Biochemist: The target is a mannose-6-phosphate isomerase-like protein of the cupin superfamily: MNQNVVSDSADVYPAKFVSKPWGREMIFAEIDDLYVGKVLYVNAGESLSLQLHNEKTETICVVAGRGRLEFGSDPDALEGAAFGPGDVVHLPAGVLHRLSAEENLVVAEVSTAFSGWRDDVVRVDDRYGRSGTTAP

The starting antibody Fv, numbered sequentially along each chain, is: VH: QVQLQQSGPELVKPGASVKISCKASGYTFTDYLMNWVKQRPGQGLEWIGRINPDTGHTNYSEKFKGKATLTADKSSSTAYMHLSSLTSVDSAVYFCARMGSEDTETQIMDYWGQGTSVTVSS VL: DILLTQSPAILSVSPGERVSLSCRASQSVLSVLHWYQQRTNGSPRPLIKYRSTLESGIPSRFSGSGSGTDFTLNINSVESEDIADYFCQQALQLPYTFGAGTKLELK

Structural biologist: All structures and binding effects here are computed rather than measured.

Biochemist: What does heavy-chain E105Q do?

Structural biologist: It is predicted to be harmless but no improvement, so the starting design remains our template. Glu105 hydrogen-bonds to target Ser49 and forms a salt bridge with Arg123. Gln105 only grazes target residues 132 to 134, and the antibody shifts. Escaping repulsion from target Asp126 may offset the lost bonds.

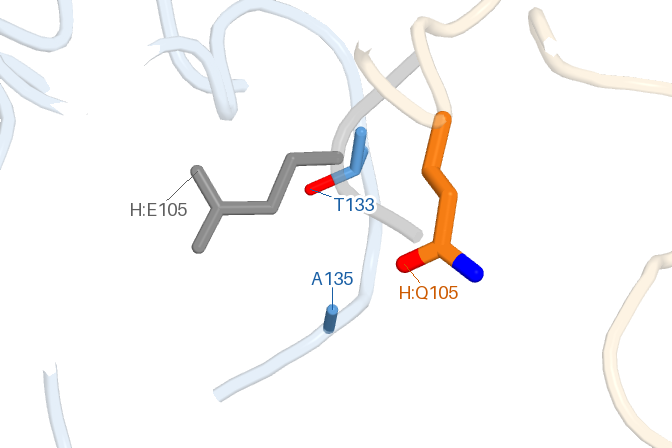
Heavy-chain E105Q near target Thr133 and Ala135, with the old binder overlaid on the new pose, the old side chain gray, the new orange and target residues blue. The close-ups each come from a single predicted structure, whose polar contacts are dashed; some don't hold up in repeat predictions, and the text doesn't count them.

Biochemist: And heavy-chain D103E with light-chain L30F?

Structural biologist: The pair is predicted to be neutral, and the template stays. Heavy-chain residue 103 loses a faint contact with target Val18. Light-chain Phe30 keeps leucine's packing against target Pro75 and Leu96 and also reaches Leu52 and Val124, without net benefit.

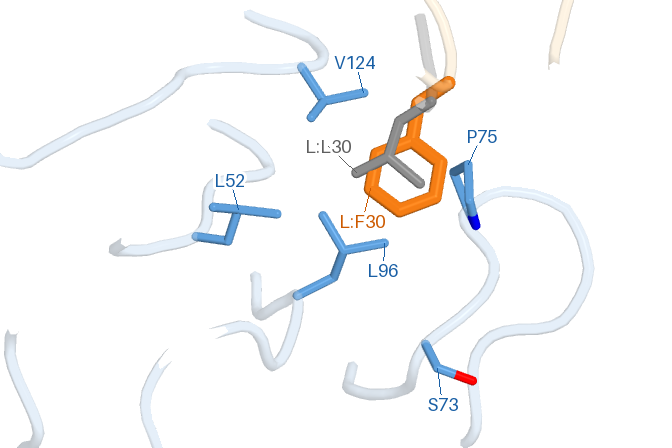
Light-chain L30F among target Leu52, Ser73, Pro75, Leu96 and Val124.

Biochemist: What about heavy-chain T104V?

Structural biologist: That mutation is predicted to be helpful and enters the template. Thr104, in CDR-H3, has no stable target contact, and valine just brushes target Arg123. Swapping a hydroxyl for a methyl might favor a useful loop shape, but the contacts don't explain the gain.

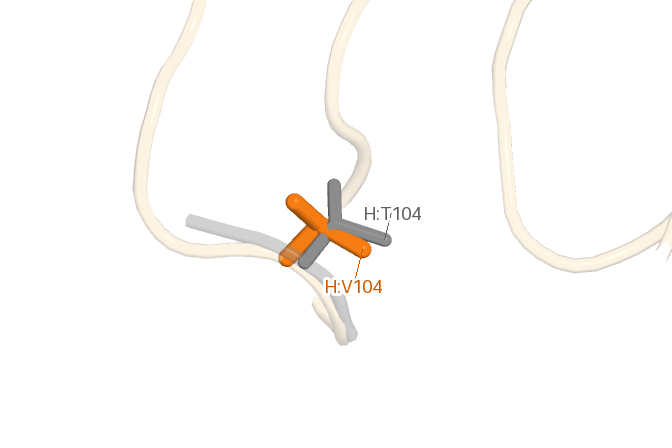
Heavy-chain T104V, with no target residue close enough to draw.

Biochemist: How do heavy-chain R50N and E105K fare together?

Structural biologist: They are predicted to be very harmful and are dropped. In the template, Arg50 lightly touches target Asp119, while Glu105 bonds to target Ser49 and Arg123. Lysine could repel that arginine, but the mutant cannot be placed reliably, and either mutation could be responsible.

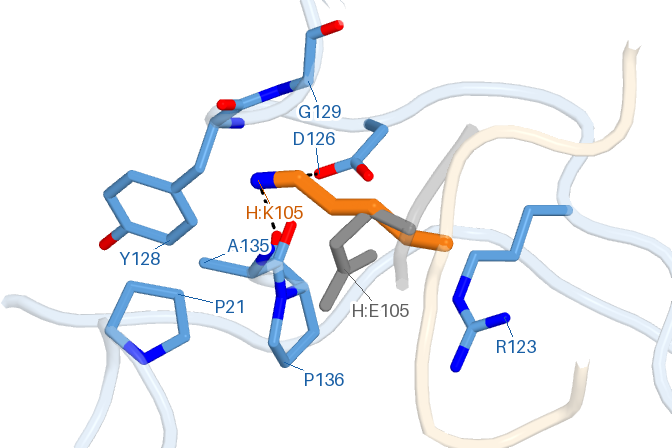
Heavy-chain E105K with target residues including Pro21, Arg123, Asp126 and Tyr128.

Biochemist: Suppose we combine heavy-chain H57T and light-chain T53H?

Structural biologist: This is predicted to be severely harmful, so we keep the template. Heavy-chain His57 rests against target Ser115 and Gly116, and light-chain Thr53 skims target Arg130. The shorter threonine may lose histidine's packing, though the mutant's position is too uncertain to read contacts or divide the blame.

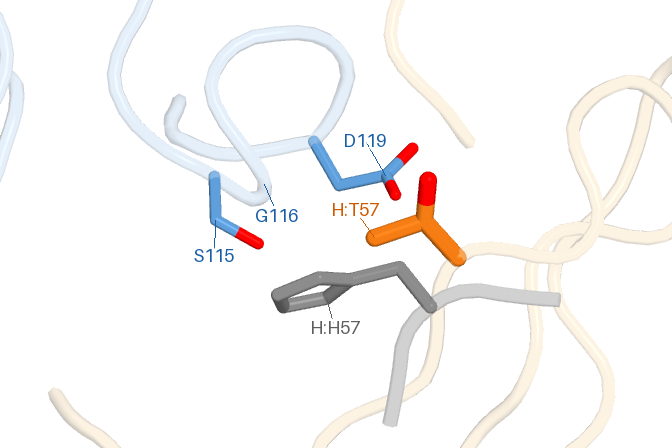
Heavy-chain H57T with target Ser115, Gly116 and Asp119.

Biochemist: What happens with heavy-chain L33F?

Structural biologist: It is predicted to be helpful, giving a new template. Leu33 in CDR-H1 hardly reaches target Asp119, whereas phenylalanine packs against it, probably because the broad ring fills spare room. Heavy-chain His57 also gains a hydrogen bond to that aspartate, and heavy-chain Glu105 settles against target Tyr128.

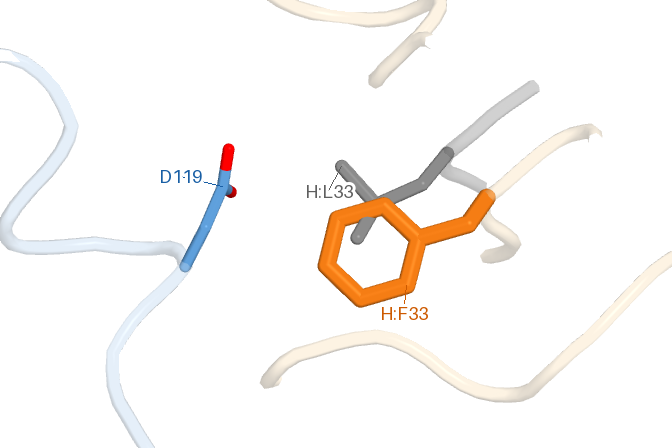
Heavy-chain L33F beside target Asp119.

Biochemist: And heavy-chain D54Y?

Structural biologist: Tyrosine is predicted to be harmful there, so aspartate stays. This CDR-H2 residue goes from grazing target Met1 to grazing Met1 and Asn2. Elsewhere, light-chain Tyr50 loses its packing against target Asp125, which may contribute, although heavy-chain Glu105 also sheds an unfavorable approach to target Asp126.

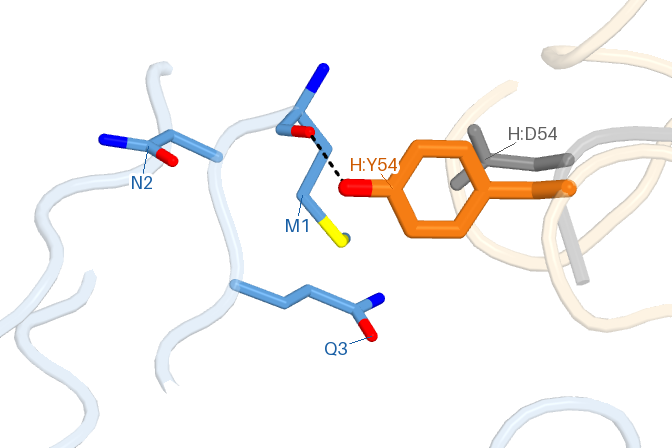
Heavy-chain D54Y near target Met1, Asn2 and Gln3.

Biochemist: What of heavy-chain N52S plus S101P?

Structural biologist: Together they are predicted to be very harmful, and neither is kept. Asn52 packs against and hydrogen-bonds to target Asp119, while the Ser101 backbone bonds to target Arg123. Serine may be too short at 52, and proline may distort CDR-H3, but no dependable model of this complex emerges to settle it.

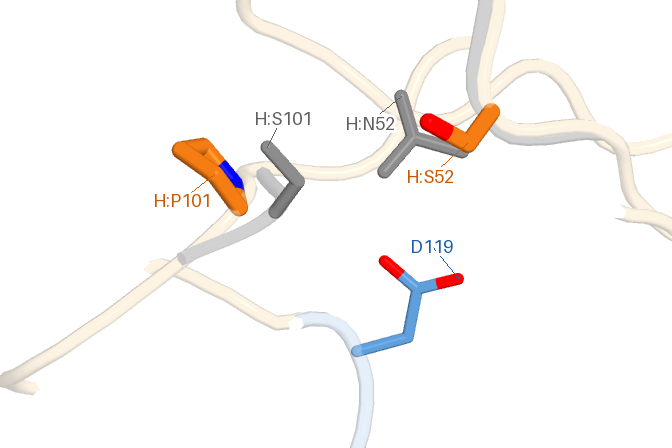
Heavy-chain N52S and S101P overlaid on the earlier design's pose, with target Asp119.

Biochemist: How does heavy-chain H57Y compare?

Structural biologist: It is predicted to be harmless, without displacing the template. His57 packs against target Gly116 and hydrogen-bonds to Asp119. Tyrosine instead lies along target Ser115 and Gly116, bonding to the serine and the glycine backbone. One polar aromatic ring seems to stand in for another.

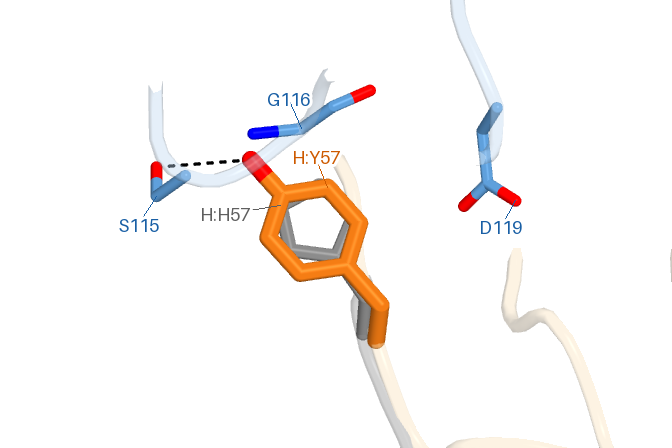
Heavy-chain H57Y beside target Ser115, Gly116 and Asp119.

Biochemist: What about heavy-chain D103N with light-chain A91L?

Structural biologist: This mutant is predicted to be helpful, and both mutations join the template. Heavy-chain Asp103 only brushes target Val18 and Lys20, whereas asparagine hydrogen-bonds to that lysine. Light-chain residue 91 touches target Val122 lightly either way.

Heavy-chain Ser101 loses its backbone bond to target Arg123, but heavy-chain Glu105 gains a salt bridge there, packs against target Pro21 and escapes Asp126. Removing a charge may help this acidic loop settle, though neither mutation can be credited alone.

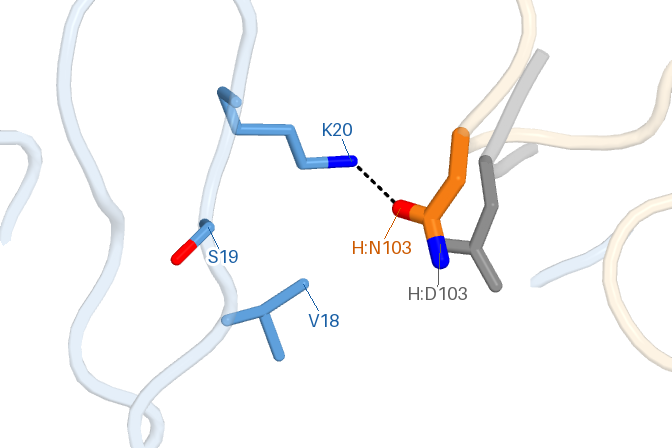
Heavy-chain D103N near target Val18, Ser19 and Lys20.

Biochemist: And heavy-chain R50H?

Structural biologist: It is predicted to be highly harmful, so arginine stays. Arg50 makes only glancing contact with target Asp119, and histidine has no consistent partner. So small a contact hardly explains the loss. Perhaps arginine attracts the aspartate from a distance or supports the neighboring loops.

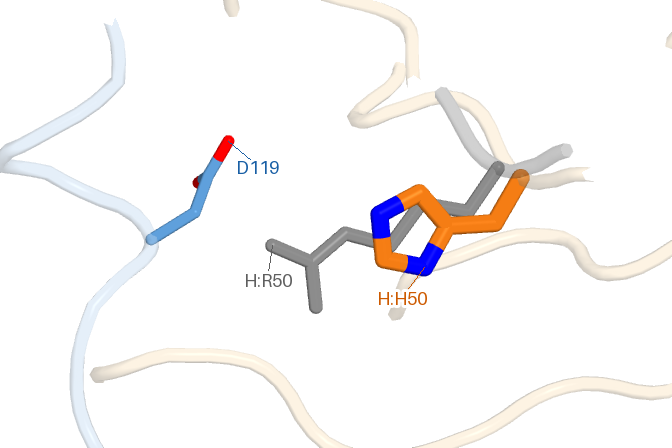
Heavy-chain R50H with target Asp119.

Biochemist: What does light-chain L54I do?

Structural biologist: The swap is predicted to be neutral and is not adopted. Neither side chain at this CDR-L2 position steadily contacts the target. A salt bridge appears between heavy-chain Glu102 and target Lys38, with no overall gain.

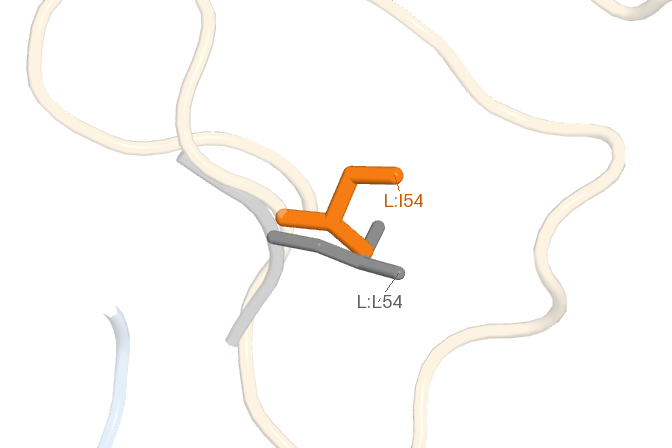
Light-chain L54I, with no target residue near enough to show.

Biochemist: How about light-chain L30N?

Structural biologist: That is predicted to be harmful, and the template keeps leucine. Leu30 in CDR-L1 covers target Pro75 and Leu96, while asparagine retains only the proline. A polar amide probably suits this hydrophobic patch poorly, consistent with phenylalanine being tolerated earlier.

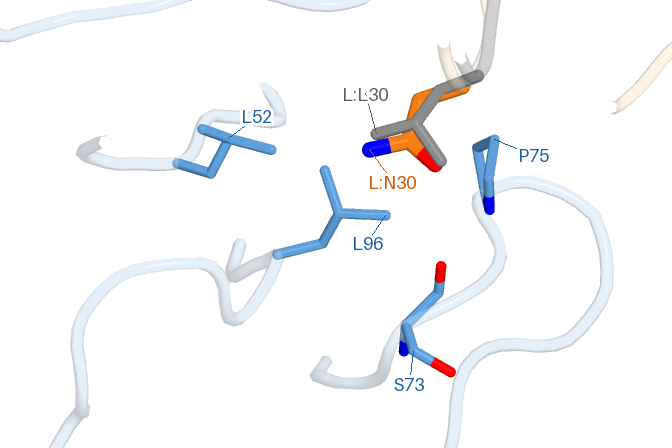
Light-chain L30N among target Leu52, Ser73, Pro75 and Leu96.

Biochemist: And heavy-chain E105I?

Structural biologist: Isoleucine is predicted to be harmful and is left out. It packs against target Arg123, Asp126, Tyr128 and Arg130, but gives up glutamate's Ser49 hydrogen bond, Arg123 salt bridge and Pro21 contact. Since glutamine is tolerated in the starting design, albeit with a shifted pose, polarity may matter more than charge.

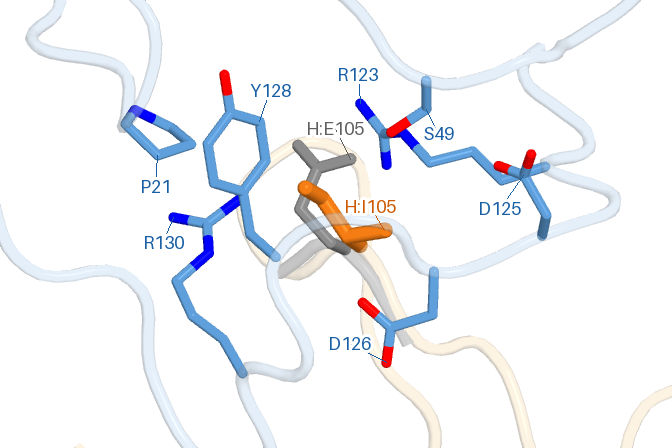
Heavy-chain E105I with target residues including Ser49, Arg123, Asp126 and Tyr128.

Biochemist: What comes of heavy-chain P53T with E102D?

Structural biologist: They are predicted to be harmless, leaving the template unchanged. Residue 53 has no lasting target contact in either form. Like Glu102, Asp102 pairs with target Lys20, bonds through its backbone to Arg123 and sits near the like-charged Glu25. It adds a salt bridge to target Arg123 and packing against Val121, yet the pair brings no advantage.

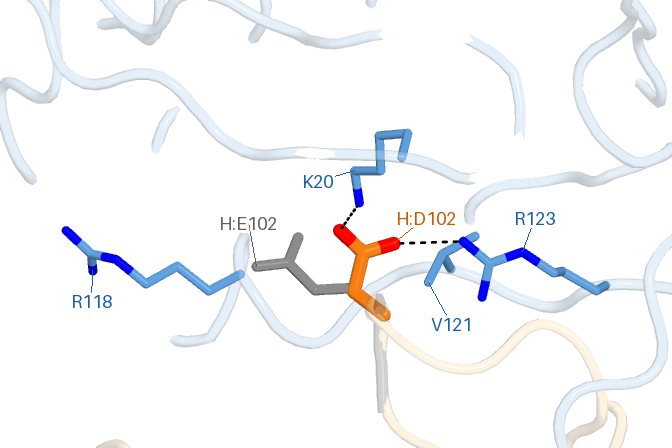
Heavy-chain E102D among target Lys20, Arg118, Val121 and Arg123.

Biochemist: And heavy-chain R50N with D54E?

Structural biologist: The combination is predicted to be very harmful and is discarded. Asn50 loses arginine's light touch on target Asp119, and neither acid at 54 holds a target contact. Losing Arg50 is the likelier cause, given R50H, but this pair doesn't isolate it.

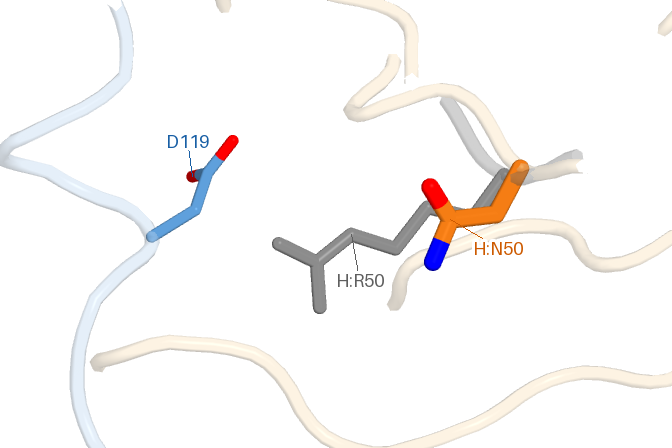
Heavy-chain R50N with target Asp119.

Biochemist: Which design comes out best overall?

Structural biologist: The template carrying heavy-chain L33F, D103N and T104V with light-chain A91L. It is predicted to bind far better than the start, with a confidently modelled interface: VH: QVQLQQSGPELVKPGASVKISCKASGYTFTDYFMNWVKQRPGQGLEWIGRINPDTGHTNYSEKFKGKATLTADKSSSTAYMHLSSLTSVDSAVYFCARMGSENVETQIMDYWGQGTSVTVSS VL: DILLTQSPAILSVSPGERVSLSCRASQSVLSVLHWYQQRTNGSPRPLIKYRSTLESGIPSRFSGSGSGTDFTLNINSVESEDIADYFCQQLLQLPYTFGAGTKLELK

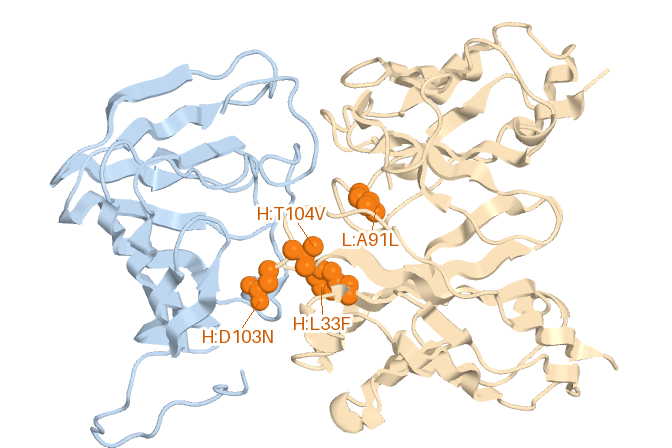
The whole final complex, with the target pale blue, the binder pale orange and side chains that differ from the start as orange spheres.

Biochemist: So what does this target want from a binder?

Structural biologist: The predictions favor surrounding target Asp119 with heavy-chain Phe33 for packing, Asn52 for hydrogen bonding and Arg50 nearby, plus histidine or tyrosine at 57 against target Gly116.

In heavy-chain CDR-H3, they favor an acid at 102 and asparagine at 103 facing target Lys20, valine at 104, and a polar residue at 105, where glutamate engages target Ser49 and Arg123. Heavy-chain Thr106 and Gln107 add hydrogen bonds, although alternatives are untested.

Light-chain position 30 does best with a hydrophobic side chain against target Pro75 and Leu96. Among the unvaried light-chain residues, Val32, Tyr50 and Leu92 supply packing, while Lys49 and Arg51 pair with target Asp126 and Asp76.

The predictions argue against replacing heavy-chain Arg50, however slight its contact looks, and against heavy-chain Tyr54 or Ile105 and light-chain Asn30. They also disfavor heavy-chain N52S with S101P, and heavy-chain H57T with light-chain T53H, at least as pairs.